# Minibinder design against a ribosomal-protein-alanine N-acetyltransferase

The target was ribosomal-protein-alanine N-acetyltransferase from Bacteroidota, or possibly one domain of it.

Target sequence: MLSLNFTPFPQLRTPRLLLRQLSVSDTNHLYYLRSQPDIMQYILRPLHKNAQETQQYIQMLNDNCAANESVNWAITLQSHPQQLIGTIGYVRMHKEDYRAEVGYLLHHHYHRQGLMHEALQAVLHYGFTTLQLNSVMAITAPANTGSNKTLEKCGFQQEGHLKESNFFEGAYYDSLYWALLARQYRR

Starting binder: MLKFTREELQEADATLEGEEFQEYLDELARRNGIDPSDPEQNEAYGLLMIMVPGNDEMYEDAKRRLQ

Here is the predicted structure of the unmutated complex.
């Protein structure tokens, strides 16, 4: 089983980004992302109804990190480290399998500049080298072409298309399943 | 009190991206007495991030909270 320790918090840096721990001061920035139907259109989670819901969500993420159950980063520009523009993390850990699911979200004003690819590469490097994961997985909507292309560029391979595998708010949704193995990453 | 119009914010939302969007937010913040580099003012800065792209409800809620 994986032995995880996220204390102190594992801050990551890239040429343009600082990936840091979320704090309550991120509440308004994250609330915007989690309340917008167009930003959340491919994430099958209820929209946050108010900033208090978002604040509670940040607390839950930090509690889970302190318990070594998951790790989530605020995505910021190094030039503006106080301004959350997205999130990325290992949102589910399968410790017995040395496997984790990655999830991410980015403010639409920062799309198509390679920033999510840059963030994902940093998180993958951390996962395969520091955490010693054997594999990383991702689940996407078929229509989320931006995320699908980002995963492909990072070396993920699609392993499945599960038809109508999710029921959410009265409708059924397909899921694409992606994976990247440590031996594929290191190659 | 607040030194912008809704129309200005909507124009910025529609036309600016990346670094230019970030620079606009910084100028908007400074114009309204919010220091973008001060961690204690980050919540107020985040309200501007809501107001710029937000729908009517989010804009009015964030405006109330900023005042």
């Amino acid at each position: 089983m994986l032995s995880l320790n996220f204390t102190p918090f594992p801050q990551l840096r890239t040429p343009r980004l600082l990936l840091r721990q979320l704090s309550v001061s991120d509440t308004n920035h994250l609330y915007y992302l989690r309340s917008q139907p167009d930003i959340m259109q491919y994430i099958l989670r209820p929209l946050h109804k108010n900033a208090q819901e978002t604040q509670q969500y940040i607390q839950m993420l930090n509690d889970n990190c302190a318990a070594n159950e998951s790790v989530n980063w605020a995505i910021t520009l190094q030039s503006h480290p106080q301004q959350l523009i997205g999130t990325i993390g290992y949102v589910r850990m399968h410790k017995e399998d040395y496997r984790a699911e990655v999830g991410y979200l980015l403010h639409h004003h920062y799309h198509r500049q390679g920033l999510m690819h840059e963030a994902l590469q940093a998180v993958l490097h951390y996962g395969f080298t520091t955490l010693q994961l054997n594999s990383v997985m991702a689940i996407t909507a078929p229509a989320n072409t931006g995320s699908n292309k980002t995963l492909e560029k990072c070396g993920f391979q699609q392993e499945g298309h599960l038809k109508e595998s999710n029921f959410f708010e009265g409708a059924y949704y397909d899921s694409l399943y992606w994976a990247l193995l440590a031996r594929q990453y290191r190659r | 009190m607040l030194k912008f119009t809704r129309e200005e914010l909507q124009e910025a939302d529609a036309t600016l991206e990346g670094e230019e969007f970030q620079e606009y937010l910084d100028e908007l913040a400074r114009r309204n007495g919010i220091d973008p580099s001060d961690p204690e003012q980050n919540e107020a800065y985040g309200l501007l991030m809501i107001m710029v792209p937000g729908n009517d409800e989010m804009y009015e809620d964030a405006k109330r909270r900023l005042q």

Every structure and every verdict on binding here came from a computed prediction of the interface, not from measurement.

## Binder helices 1 and 2 against the target's loops

Round 1 put asparagine in place of the binder's Phe21, and predicted binding was worse than for the starting design, which was the current lead. The phenyl ring had rested against His107, His109 and Tyr110 in a target loop. The variant could not be placed reliably, perhaps because a small polar amide cannot cover those three rings.

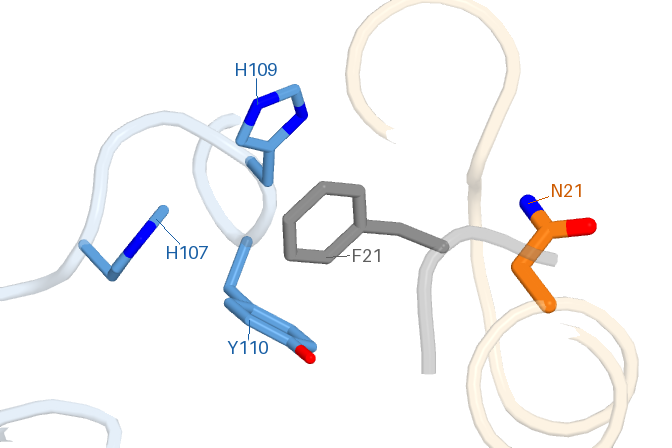
Asparagine (new, orange) in place of Phe21 (old, gray), overlaid on the earlier pose, with target His107, His109 and Tyr110 in blue. Here and below, any dashes link polar atoms that lie close in one sampled model; the text goes by what most predictions agree on, which may be fewer bonds.

Round 2 combined asparagine in place of Phe21 with asparagine in place of Asp26, and the variant was predicted to lose affinity. Asp26, also on helix 2, had formed a hydrogen bond with the target's His80. Again no dependable pose emerged. Since Asn21 had already been unfavorable alone, this said little about position 26.

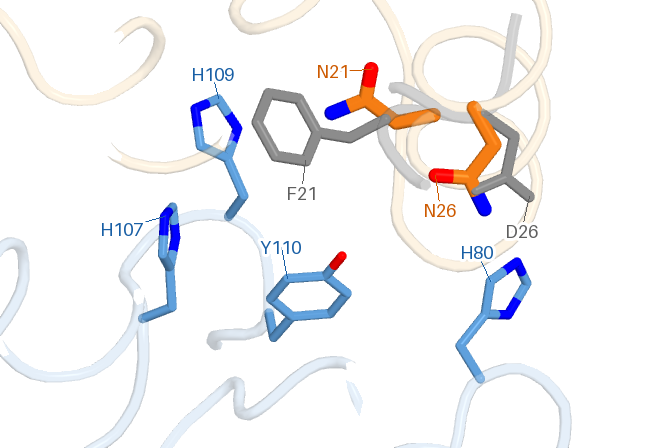
Asparagines in place of Phe21 and Asp26, overlaid on the earlier pose, with target His80, His107, His109 and Tyr110.

Round 3 introduced tyrosine in place of Asp13 and serine in place of Gln22, and predicted affinity stayed about the same. Asp13, on helix 1, had hydrogen-bonded to target His109; tyrosine bonded to His108, lay against both histidines and reached His109 through its backbone. Serine kept glutamine's contacts with target His80 and Tyr110 and added bonds to Gln83.

Binder Glu19, Glu23 and Asp26 also gained contacts, while Asn42 lost its bond to target Gln83. A richer set of contacts had brought no clear predicted benefit, and neither replacement was kept.

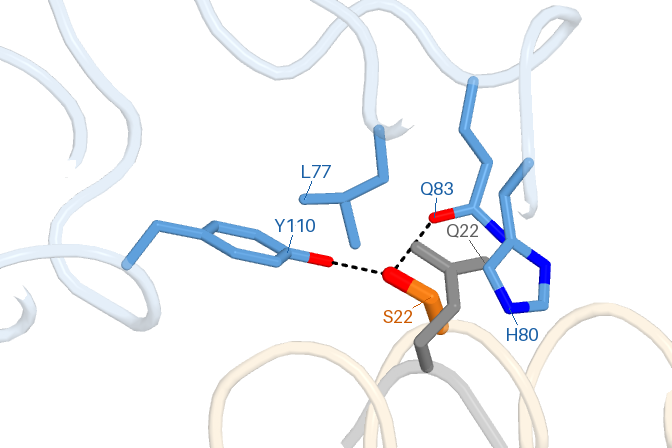
Serine in place of Gln22, with target Leu77, His80, Gln83 and Tyr110.

Round 4 used alanine in place of Asp13 and proline in place of Asp26, and the binder ended up binding worse in the prediction, with its position uncertain. Neither side chain could reproduce the aspartates' hydrogen bonds to target His109 and His80. Proline might also have distorted helix 2, but the two effects could not be separated.

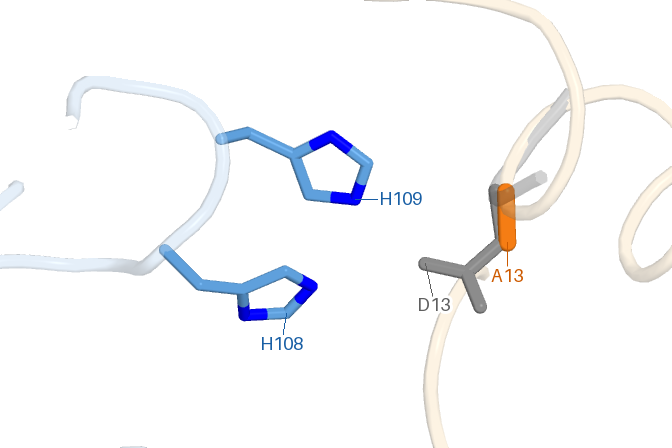
Alanine in place of Asp13, overlaid on the earlier pose, with target His108 and His109.

## Helix 3 and the region around Leu16

Round 5 set phenylalanine in place of Glu43 and aspartate in place of Tyr45 against the current lead, and modelled binding was inferior. On helix 3, Glu43 had bonded through its backbone to target Asn28, and Tyr45 had leaned on Gln83. No trustworthy pose was found. Trading that ring for a short, charged group was a plausible cost, although the bulk of Phe43 could also have contributed.

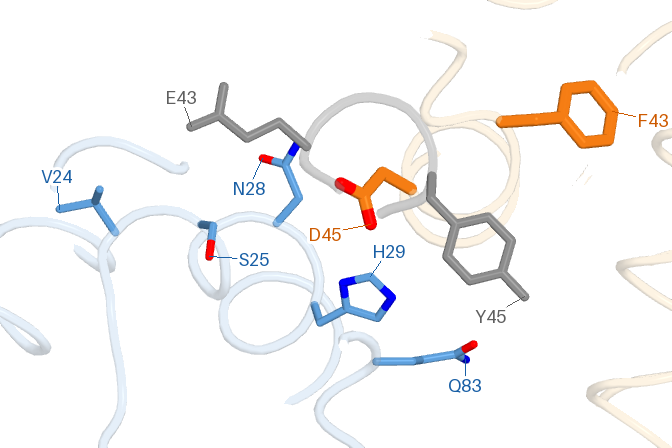
Phenylalanine in place of Glu43 and aspartate in place of Tyr45, with target Val24, Ser25, Asn28, His29 and Gln83.

Round 6 put phenylalanine in place of Tyr45 and valine in place of Pro53, and predicted binding was better. Both kept their predecessors' partners on the target, Gln83 and Tyr32 respectively. Elsewhere, binder Gln22 gained a hydrogen bond to Gln83 and Met49 reached Tyr32, while Glu17 lost its salt bridge to Arg112 and Asn42 its bond to Gln83.

The tyrosine hydroxyl appeared dispensable, and removing proline may have made helix 3 more regular, but neither replacement could be credited alone. Both were carried forward in the current lead.

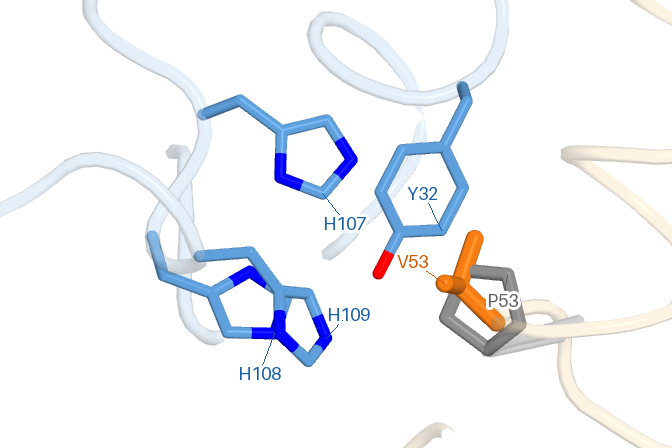
Valine in place of Pro53, with target Tyr32, His107, His108 and His109.

Round 7 tested alanine in place of Leu16, a variant predicted to lose affinity. This loop residue bonded to target His109 through its backbone both before and after, so the contacts did not explain the result. Leucine may have supported the binder's own loop.

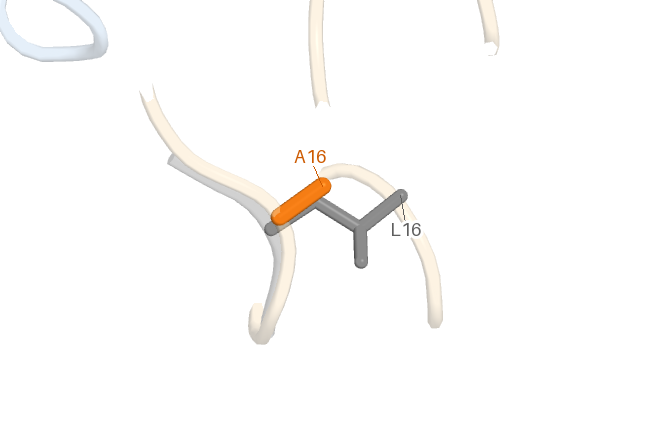
Alanine in place of Leu16, with no target residue near enough to be drawn.

Round 8 paired glutamate in place of Asp13 with phenylalanine in place of Met49, and predicted affinity fell sharply. Asp13 had bonded to target His109, and Met49 had nestled against His29 and Tyr32. Glutamate kept the charge but lengthened the reach, while phenylalanine made a flexible side chain rigid. Without a credible pose, this round could not show which mattered.

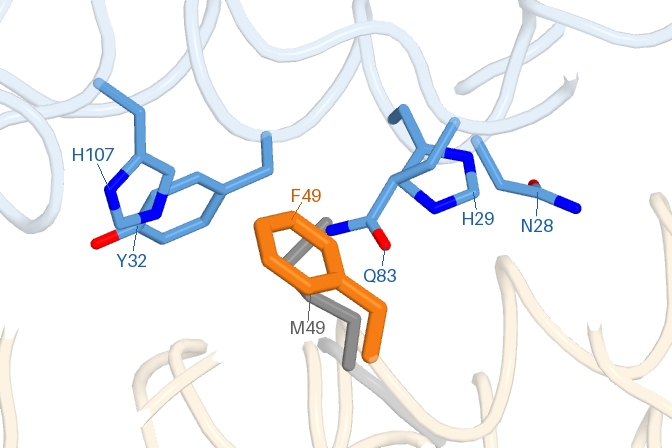
Phenylalanine in place of Met49, with target Asn28, His29, Tyr32, Gln83 and His107.

## The contact faces of helices 2 and 3

Round 9 put tyrosine in place of Phe21, and the binder came out binding far worse in the model, with no settled pose. In the current lead, phenylalanine sat against target His109 and Tyr110. Only a hydroxyl had been added, so the site may have lacked room or a partner for it. Together with Asn21, this suggested a need for a nonpolar ring of just the right size.

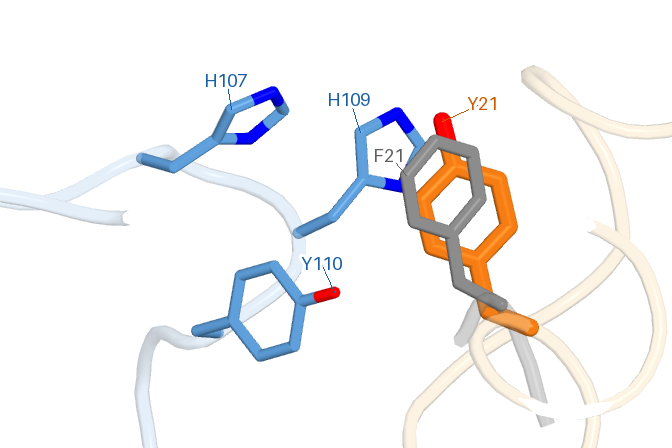
Tyrosine in place of Phe21, overlaid on the earlier pose, with target His107, His109 and Tyr110.

Round 10 compared leucine in place of Glu43 and phenylalanine in place of Leu47 with the current lead, and predicted binding was far inferior. Both original residues had met target Asn28, Glu43 by a backbone hydrogen bond and Leu47 by packing. A ring at 47 might have crowded the target's helix, but the pose was unreliable and neither replacement was isolated.

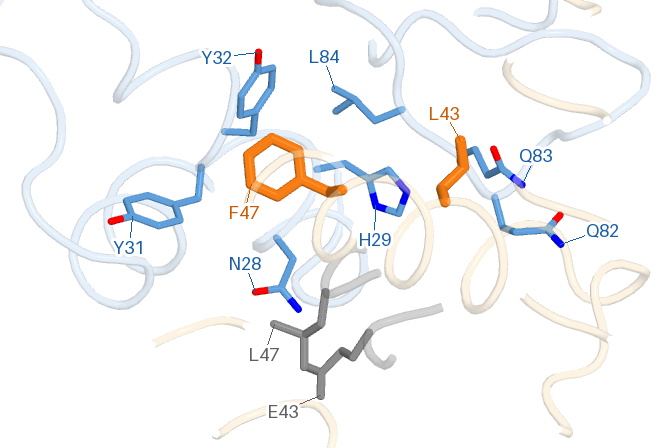
Leucine in place of Glu43 and phenylalanine in place of Leu47, overlaid on the earlier pose, with target Asn28, His29, Tyr31, Tyr32, Gln82, Gln83 and Leu84.

Round 11 introduced arginine in place of Gln22, and predicted binding was far worse, with no convincing placement. Glutamine had fitted among target Leu77, His80 and Gln83, hydrogen-bonding to Gln83 and Tyr110. Since serine had been accommodated in round 3, the site probably suited neutral polar groups better than a long, positively charged one.

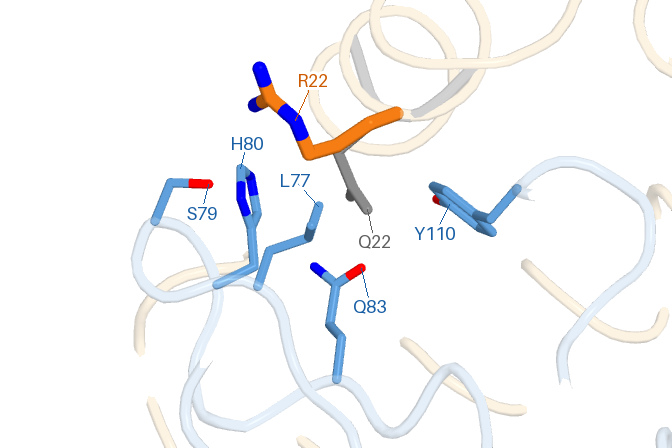
Arginine in place of Gln22, overlaid on the earlier pose, with target Leu77, Ser79, His80, Gln83 and Tyr110.

Round 12 combined tyrosine in place of Phe21 with tyrosine in place of Ser37, and the variant was expected to lose much of its affinity. Ser37, in a binder loop, had made a backbone hydrogen bond to target Gln82. The pose was again unresolved. Disturbing Phe21's fit against target His109 and Tyr110 could account for this, leaving the effect of Tyr37 unknown.

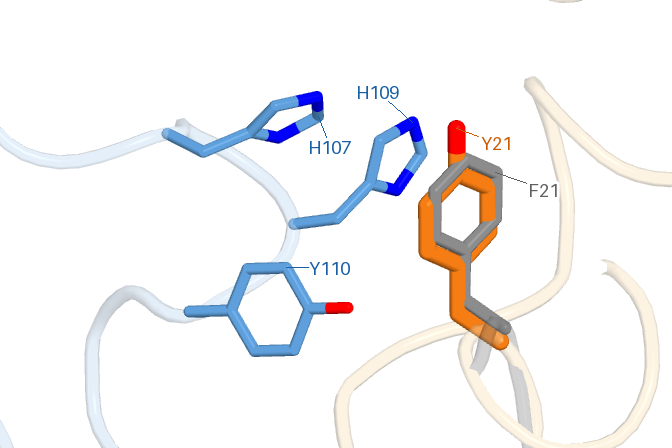
Tyrosine in place of Phe21, with target His107, His109 and Tyr110.

## From the target's Ser25 helix to its Tyr110 loop

Round 13 put isoleucine in place of Glu43, and predicted affinity rose greatly. The backbone hydrogen bond to target Asn28 remained, and the new side chain packed against Ser25. A compact, branched group probably covered this surface without the cost of shielding a charge from water. Phenylalanine and leucine had been tried here only alongside other replacements, so whether shape was decisive remained open. Ile43 joined the current lead.

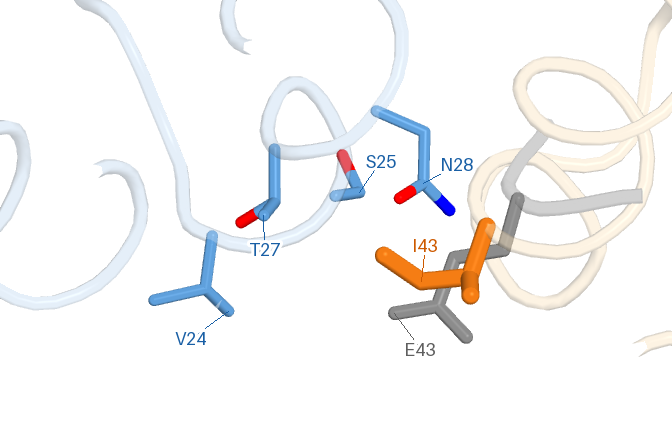
Isoleucine in place of Glu43, with target Val24, Ser25, Thr27 and Asn28.

Round 14 tested phenylalanine in place of Met49 alone, and the binder was predicted to bind about as well as before. The ring kept methionine's contacts with target His29 and Tyr32 and added His107, while binder Val53 gained a backbone bond to Tyr32. This tolerance pointed to Glu13, or the combination, as the difficulty in round 8, although the binder had since acquired Ile43. Methionine was retained.

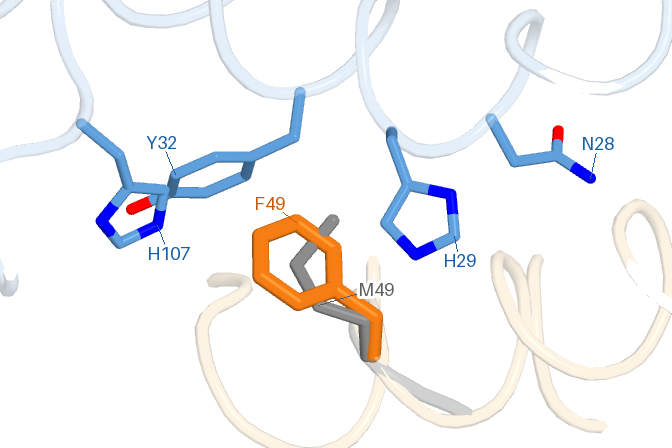
Phenylalanine in place of Met49, with target Asn28, His29, Tyr32 and His107.

Round 15 set histidine in place of Pro39 against the current lead, and computed binding was superior. Proline, near the start of helix 3, had simply rested on target Gln82, whereas histidine hydrogen-bonded to both Gln82 and Ser25. Its ring can donate and accept hydrogen bonds, which probably suited these polar neighbors. His39 was carried forward.

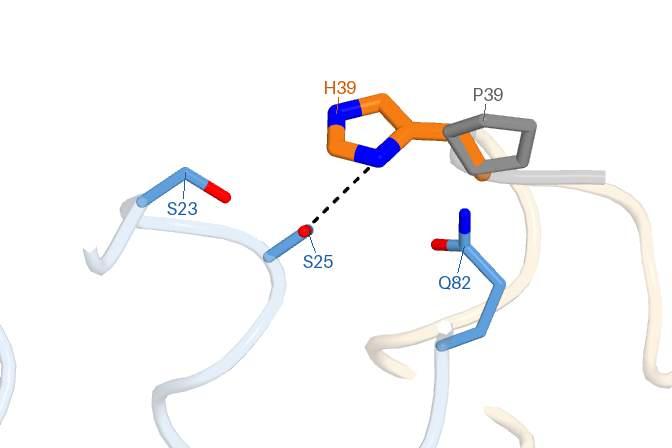
Histidine in place of Pro39, with target Ser23, Ser25 and Gln82.

Round 16 used tryptophan in place of Phe21 and arginine in place of Gln22, and predicted binding was far worse. The original pair had shared target Tyr110, with Phe21 also touching His109 and Gln22 reaching Leu77, His80 and Gln83. The variant had no reliable pose. Tryptophan may have been too large, but Arg22 had been highly unfavorable alone and could explain the result.

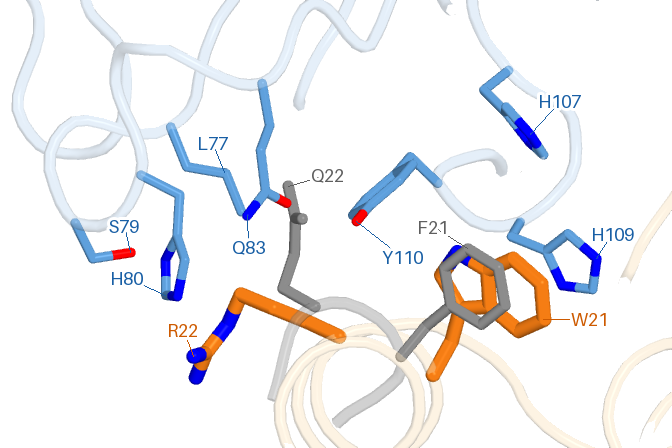
Tryptophan in place of Phe21 and arginine in place of Gln22, with target Leu77, Ser79, His80, Gln83, His107, His109 and Tyr110.

## What the target wants from a binder

The best design came from round 15 and carried His39, Ile43, Phe45 and Val53, all on helix 3. It had a confidently modelled interface and far better predicted binding than the starting design.

Final binder: MLKFTREELQEADATLEGEEFQEYLDELARRNGIDPSDHEQNIAFGLLMIMVVGNDEMYEDAKRRLQ

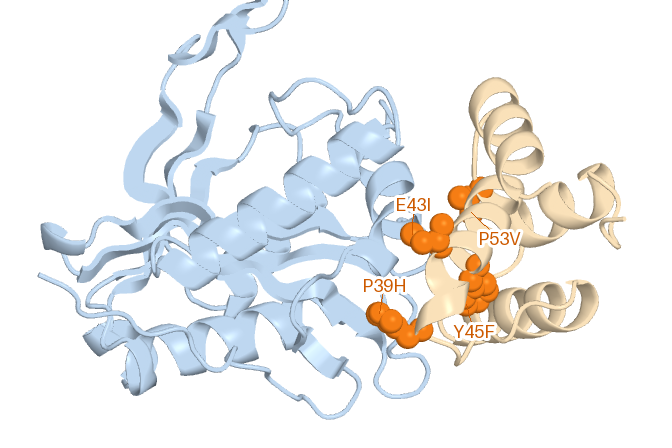
The whole final complex, with the target pale blue, the binder pale orange and side chains that differ from the start as orange spheres.

Along the target's loops, the predictions favored phenylalanine at binder position 21 against His109 and Tyr110, and a neutral polar residue at 22 bonding to Gln83 and Tyr110. They also favored keeping Leu16. Asp13 and Asp26 supplied hydrogen bonds to target histidines, though neither was tested alone.

On helix 3, they favored histidine at 39 to bridge target Ser25 and Gln82, and isoleucine at 43 to cover Ser25. Phenylalanine at 45 against Gln83 and valine at 53 against Tyr32 were supported as a pair. Position 49 accepted methionine or phenylalanine against target His29 and Tyr32.

The clearest things to avoid, by these predictions, were asparagine or tyrosine at 21, arginine at 22 and alanine at 16. Glutamate at 13, proline at 26, aspartate at 45 and phenylalanine at 47 were suspect only as members of unfavorable pairs.